# Substitutions in a minibinder against a RidA family protein

The target was a RidA family protein from Undibacterium arcticum.

Target sequence: MNIQFVPPPEGVKRRQSDLVLTGPLAFASGIIGADMTNDAAPLAESVEAQARQILNNLDRLLSPHNLARGDVVAVHLWLKDFQRFHDRLERVWPEFFPLESLPTRQTVGVLALPRGALISMDFVIARGR

Starting binder: SELAKLLTPAQLAKVEKQAAQNALDVVVQIQEVREGKVTPEQAAEVHAMLQKNFGITEADVKTMSLDELRKIVQAKLFERFVKQELAKQ

Folding the sequences together gives this model.
Amino acid sequence: MNIQFVPPPEGVKRRQSDLVLTGPLAFASGIIGADMTNDAAPLAESVEAQARQILNNLDRLLSPHNLARGDVVAVHLWLKDFQRFHDRLERVWPEFFPLESLPTRQTVGVLALPRGALISMDFVIARGR
Amino acid sequence: SELAKLLTPAQLAKVEKQAAQNALDVVVQIQEVREGKVTPEQAAEVHAMLQKNFGITEADVKTMSLDELRKIVQAKLFERFVKQELAKQ
């Protein structure tokens, strides 16, 4: 069995793997819009800035494994205050993934997210392309 | 800021752009509160963020221009992003 559990960076108290690589797939879950290498980092103030920080966090998780945004096959987005933020999210969404390899996407509204985040994302990533 | 002098010109340009962009996004939330386009609970959350992150009070939101508020937000974000950029070195 070839499963790799990537823990949070040293000094970070997150009780979970930040990335799990298992055969042809990798998984990252519950990424929010604060620098995930620093427990004291503040959440960005807007849904747009939080989304950008989430993808920056993802880049940092993927690059050591020779993976990139083009390898992402599915994204699940949990969005607080859906009617307030959905159009704003849609405006920045084209920034995030190569047009030739857009992942599948689901966005749902939620009552609350950890730390008062406005948005959280999960990712499924393909390996071996 | 004295710390900004430690950035390369490219890093400084990135930080300036990020601070300006994020400040405009905060101003949109201020405008939503002033225009009554959010619930009382949502307004309270915006006011809490403004106070915590920028020292902007509810009275400031009521009395200051959006441009004055934007400048406060942008300056505070700029200092934060300079520190974050240096920490990557």

Every structure and binding outcome here was predicted, and none was measured.

## Round 1: Q to W at position 21, V to Y at 28, V to W at 38

In the starting design, Q21 and V28 on helix 2 grazed target R52 and R88 respectively, and loop residue V38 rested against target R84. The predicted binding verdict on making all three aromatic was a large loss. The variant could not be placed confidently on the target. Added bulk may have crowded the arginines, though no single substitution could be blamed, and the starting design remained the baseline.

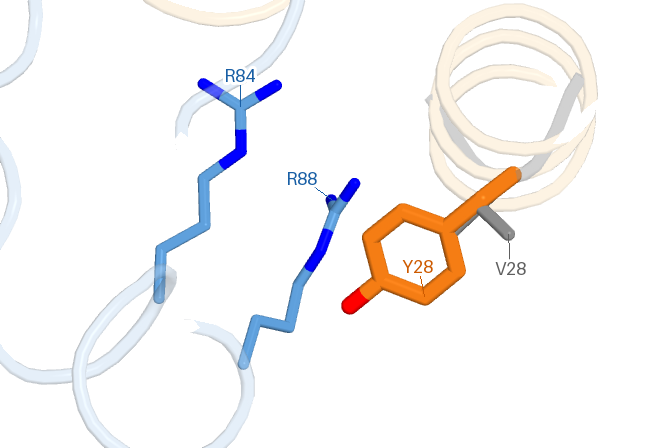
V to Y at position 28, overlaid on the baseline pose, with the old side chain gray, the new one orange and target R84 and R88 blue. These views use one predicted model apiece and draw its polar contacts as dashes; the text goes by what most predictions agree on, which may be fewer bonds.

## Round 2: D to G at position 25, E to N at 32, E to K at 45

These binder acids all formed salt bridges: D25 with target R52, E32 with target R84 and R88, and E45, on helix 3, with target K80. According to the model, the substitutions likely diminished binding greatly. No reliable pose emerged, plausibly because negative charge had been removed or reversed opposite basic target residues.

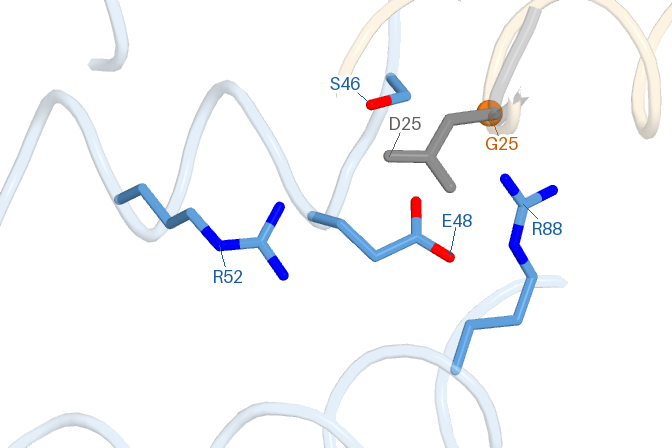
D to G at position 25, overlaid on the baseline pose beside target S46, E48, R52 and R88.

## Round 3: E to K at position 32, V to A at 38, R to Y at 80

Binder E32 paired with target R84 and R88, and V38 touched target R84. On helix 5, binder R80 lay against target P42 and bridged to target E45. What these substitutions did was sharply reduce predicted binding. The binder's placement became uncertain. A lysine facing arginines was one possible cause, but its effect could not be separated from the others.

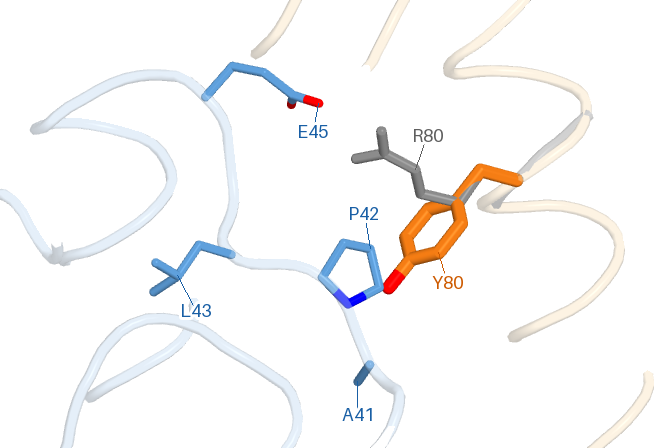
R to Y at position 80, overlaid on the baseline pose beside target A41, P42, L43 and E45.

## Round 4: D to F at position 25

Binder D25 sat against target S46 and the like-charged E48 while forming a salt bridge with target R52. Predicted affinity with phenylalanine was severely compromised. The model settled on no dependable pose, perhaps because this baseline had no other acid paired with target R52.

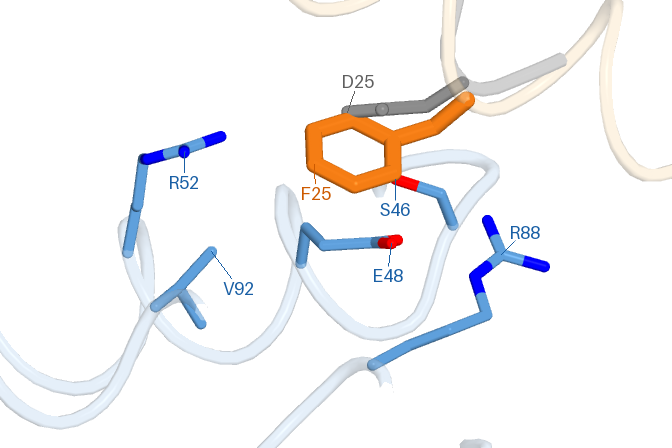
D to F at position 25, overlaid on the baseline pose beside target E48, R52, R88 and V92.

## Round 5: N to D at position 22

Binder N22, on helix 2, only brushed target A49. The computed verdict on binding was roughly steady, and the substitution was not kept. D22 made marginal contact with target A49 and R52, binder Q21 settled against R52, and binder D25 left target S46. The new charge formed no salt bridge, which may explain the lack of gain.

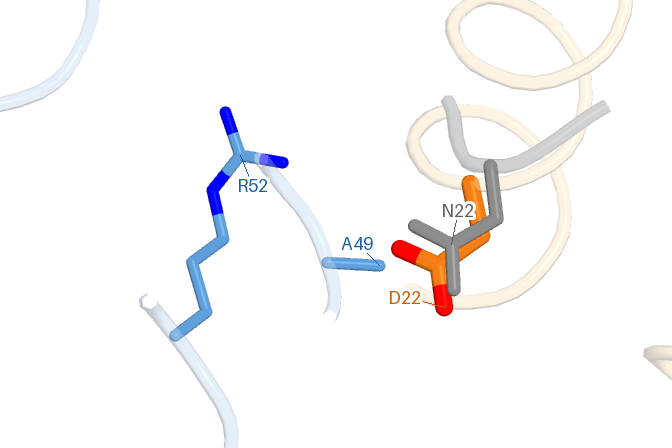
N to D at position 22, with target A49 and R52.

## Round 6: Q to N at position 21, Q to D at 29, E to D at 32

Along helix 2, binder Q21 grazed target R52, Q29 hydrogen-bonded to target R84 and the backbone of target E45, and E32 bridged to target R84 and R88. From what the model said, the three substitutions likely enhanced binding, and the variant became the baseline.

D29 now formed salt bridges with target R84 and R88, D32 held on to R84, and N21 had no stable contact. Elsewhere, binder Q42 gained a hydrogen bond to target D81 and binder N53 pressed against target E45, while binder D25, V26 and R80 lost some packing. An extra acid facing the arginines was a plausible source of the gain, although it was never tested alone.

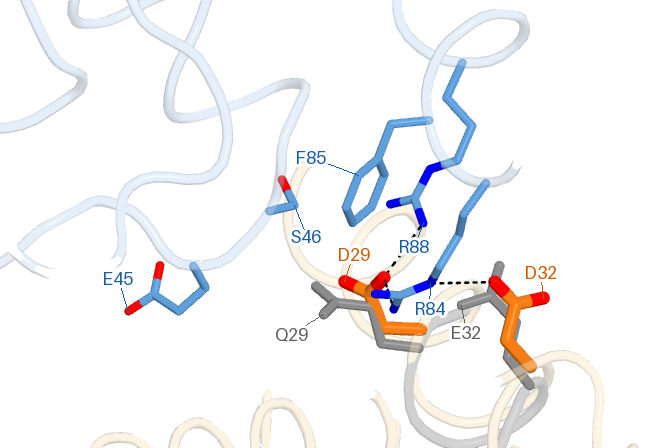
Q to D at position 29 and E to D at position 32, with target E45, R84, F85 and R88.

## Round 7: D to P at position 25

Binder D25 touched target E48, bridged to target R52 and made a backbone hydrogen bond with target R88. The effect of proline was to cut predicted binding steeply. No trustworthy complex resulted. Proline lacks the amide hydrogen that a helix relies on, so it may have distorted helix 2 besides removing the charge.

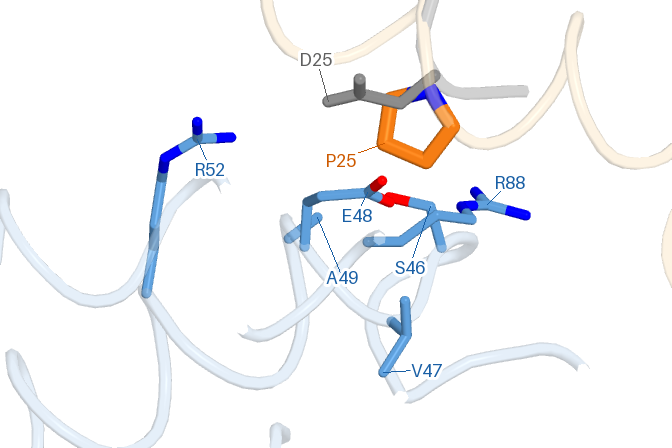
D to P at position 25, overlaid on the baseline pose beside target E48, R52 and R88.

## Round 8: D to L at position 32

Binder D32 formed a salt bridge with target R84. With leucine, modelled affinity was heavily compromised. The binder found no convincing position on the target. Since both glutamate and aspartate had supported a pose, negative charge seemed to be what this position needed.

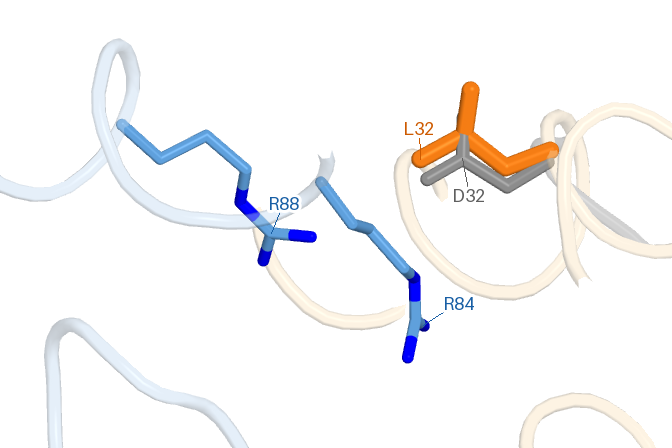
D to L at position 32, overlaid on the baseline pose beside target R84 and R88.

## Round 9: N to D at position 22

In the current baseline, binder N22 lightly touched target A49 and R52. The predicted verdict was improved binding, and the substitution was carried forward. D22 formed the salt bridge with target R52 that had been absent in round 5. The round 6 substitutions may have shifted helix 2 or its side chains enough to bring the charges together.

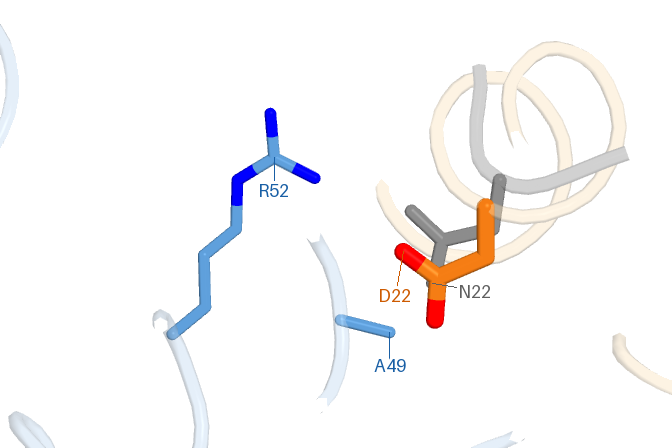
N to D at position 22, with target A49 and R52.

## Round 10: D to N at position 29, D to T at 32, L to D at 77

Binder D29 paired with target R84 and R88, D32 paired with R84, and L77 on helix 5 skimmed target E45. By the model's account, these substitutions likely weakened binding drastically. No pose was credible. Neutralizing the partners of target R84 probably contributed, and an acid replacing leucine may also have disturbed the binder's own packing.

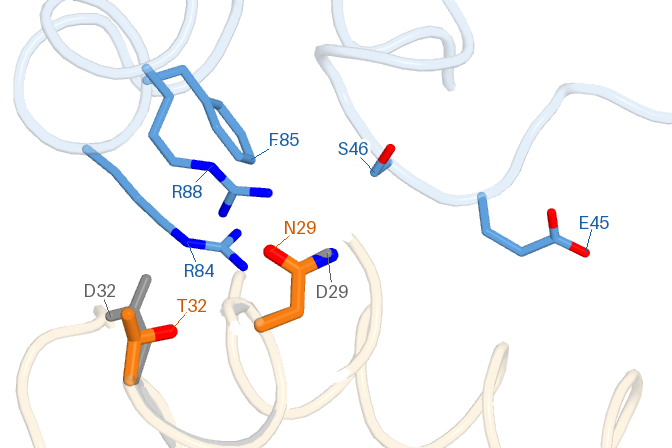
D to N at position 29 and D to T at position 32, overlaid on the baseline pose beside target E45, R84 and R88.

## Round 11: D to F at position 25

Binder D25 still bridged to target R52, now alongside binder D22, and still lay close to the acidic target E48. What phenylalanine did was boost predicted binding, and it joined the baseline.

F25 packed against target E48 and V92 and kept the backbone hydrogen bond with target R88, while binder Q18 came to rest on target R52. The same substitution had fared very badly in round 4. With D22 now serving R52, position 25 was probably free to trade its charge for nonpolar contact and relief from repulsion by E48, though the round 6 substitutions could also have mattered.

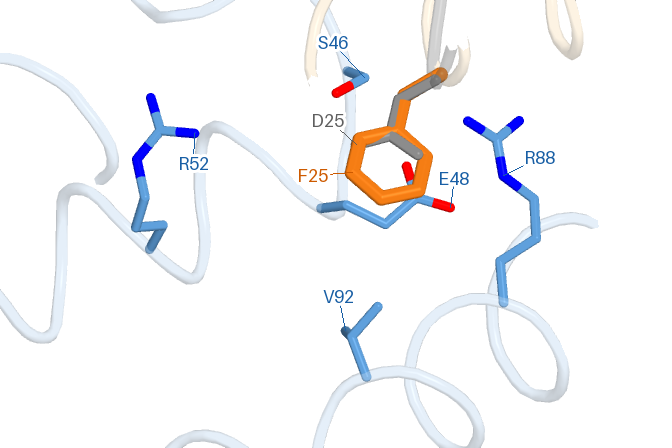
D to F at position 25, with target S46, E48, R52, R88 and V92.

## Round 12: V to T at position 26, D to L at 29, E to F at 45

Binder V26 leaned on target E45, D29 bridged to target R84 and R88, and the binder's own E45 bridged to target K80. Expected affinity for this variant was badly compromised. It could not be positioned reliably, possibly because hydrophobic side chains had replaced acids opposite positive charges. The part played by T26 was unknown.

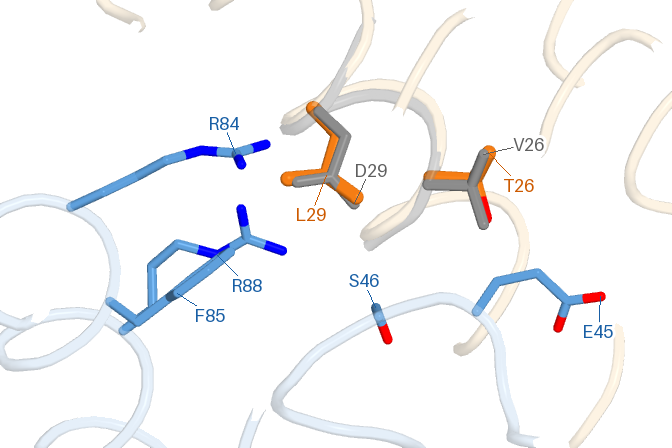
D to L at position 29 and V to T at position 26, overlaid on the baseline pose beside target E45, R84 and R88.

## Round 13: F to N at position 54

Binder F54, on helix 3, lay against target E45. The modelled verdict was that binding worsened, so phenylalanine stayed. N54 hydrogen-bonded to target E45, but binder D32 lost its salt bridge with target R84. The new bond apparently did not make up for the ring, whose packing may have helped keep the binder aligned.

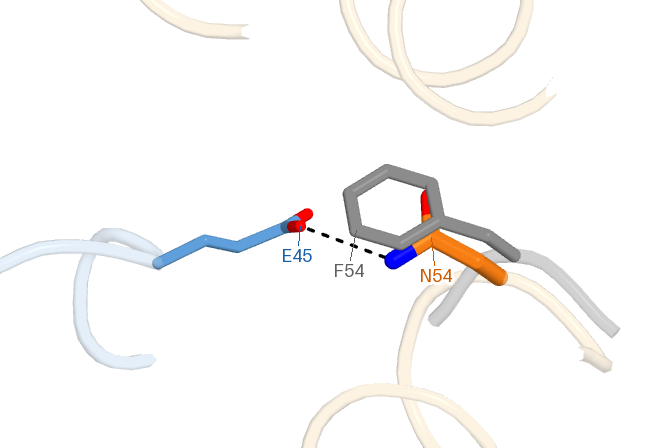
F to N at position 54, with target E45.

## Round 14: Q to D at position 18, V to Y at 28, V to W at 38

Binder Q18, V28 and V38 rested on target R52, R88 and R84 respectively. Going by the model, the substitutions likely diminished binding by a wide margin, and none was kept.

D18 had no lasting contact, Y28 stayed on target R88, and W38 covered target R84 and F85. Binder K37 gained a backbone hydrogen bond with target R84, but binder D29 lost its salt bridge to that arginine, and binder Q42 no longer packed against target D81. The larger rings may have displaced useful interactions, although D18 could have shared the blame.

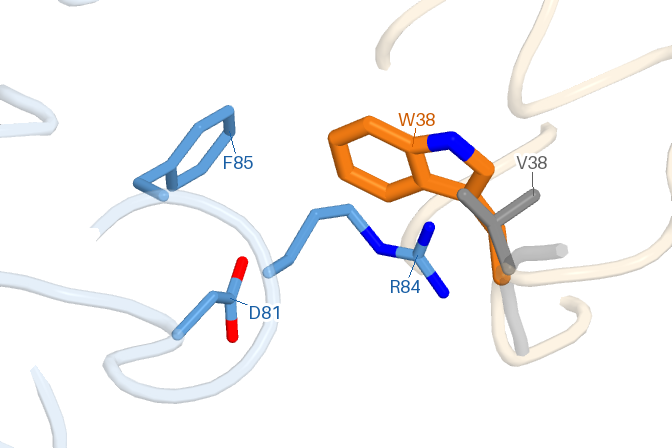
V to W at position 38, with target D81, R84 and F85.

## Round 15: F to Y at position 25, D to N at 32, E to Q at 45

Binder F25 contacted target E48 and V92, D32 by now bridged to target R84 and R88, and binder E45 paired with target K80. What the three substitutions did was greatly reduce computed binding. No well-defined pose remained. The amides kept roughly the shape of the acids, which pointed to lost charge as a cause, but the tyrosine hydroxyl could not be ruled out.

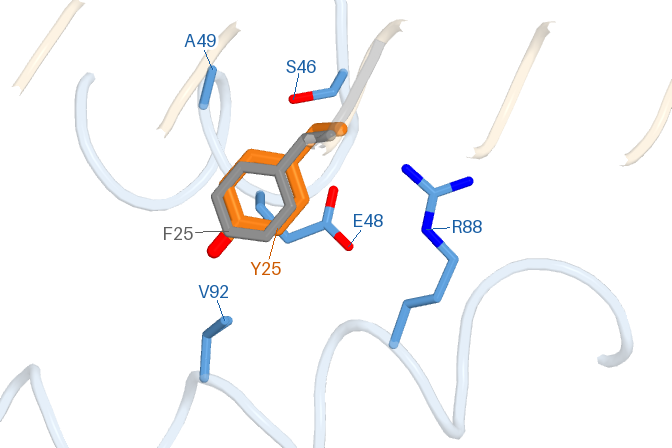
F to Y at position 25, overlaid on the baseline pose beside target E48, A49, R88 and V92.

## Round 16: V to E at position 28

Binder V28 sat against target R88. Predicted affinity with glutamate was essentially unaltered, and the baseline kept valine. E28 preserved the packing and added salt bridges with target R88 and R91, but came close to target E48. That repulsion may have offset the new attraction.

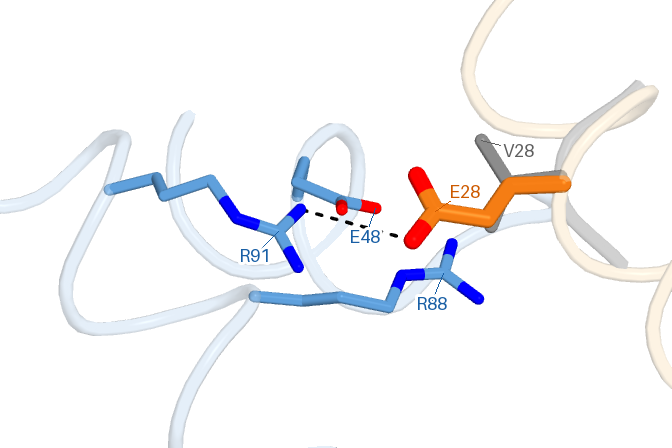
V to E at position 28, with target E48, R88 and R91.

## Round 17: D to V at position 22

Binder D22 formed a salt bridge with target R52. The predicted verdict on valine was much weaker binding, and it was dropped. The model could no longer seat the binder with confidence. As in round 4, leaving target R52 without an acidic partner was the likely cause.

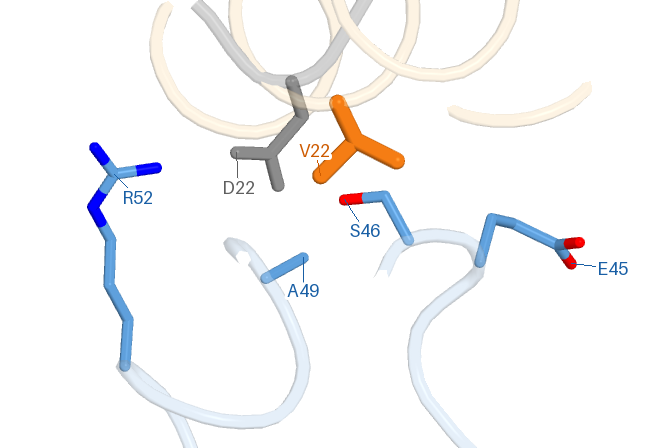
D to V at position 22, overlaid on the baseline pose beside target E45, S46, A49 and R52.

## The final design

The best design was the baseline from round 11, which was predicted to bind far better than the start. It carried Q to N at position 21, N to D at 22, D to F at 25, Q to D at 29 and E to D at 32, all on helix 2.

Final binder: SELAKLLTPAQLAKVEKQAANDALFVVVDIQDVREGKVTPEQAAEVHAMLQKNFGITEADVKTMSLDELRKIVQAKLFERFVKQELAKQ

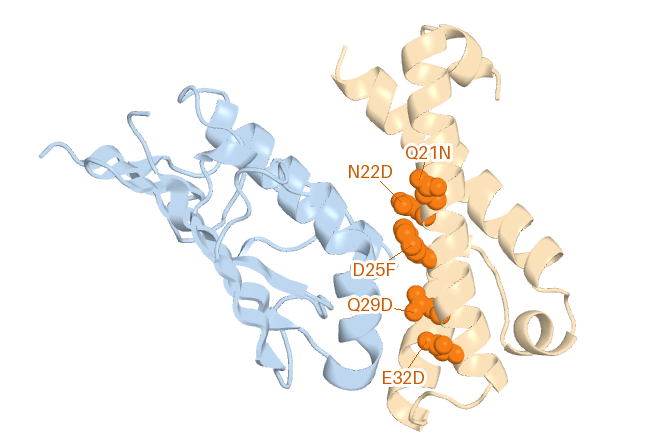
The whole final complex, with the target pale blue, the binder pale orange and the side chains that differ from the start as orange spheres.

## What this target wants from a binder

The predictions favored an acidic face on binder helix 2, with aspartates at positions 29 and 32 for target R84 and R88, and another at 22 for target R52. With those in place, they favored phenylalanine at 25, against target E48 and V92.

Around this core, binder F54 was preferred to a small polar residue, and it surrounded target E45 together with binder V26, M49, N53 and R80. Binder Q42 and E45 met target D81 and K80 respectively, though neither was tested alone. Valines at 28 and 38 sufficed against the target's arginines, and glutamate at 28 brought no clear gain.

The predictions argued against leaving target R52 without an acid, putting proline at binder position 25 or removing the charge at 32. On the weaker evidence of combined substitutions, they also disfavored losing the binder's acids at 29 and 45, and placing large aromatic side chains at 28 and 38 together.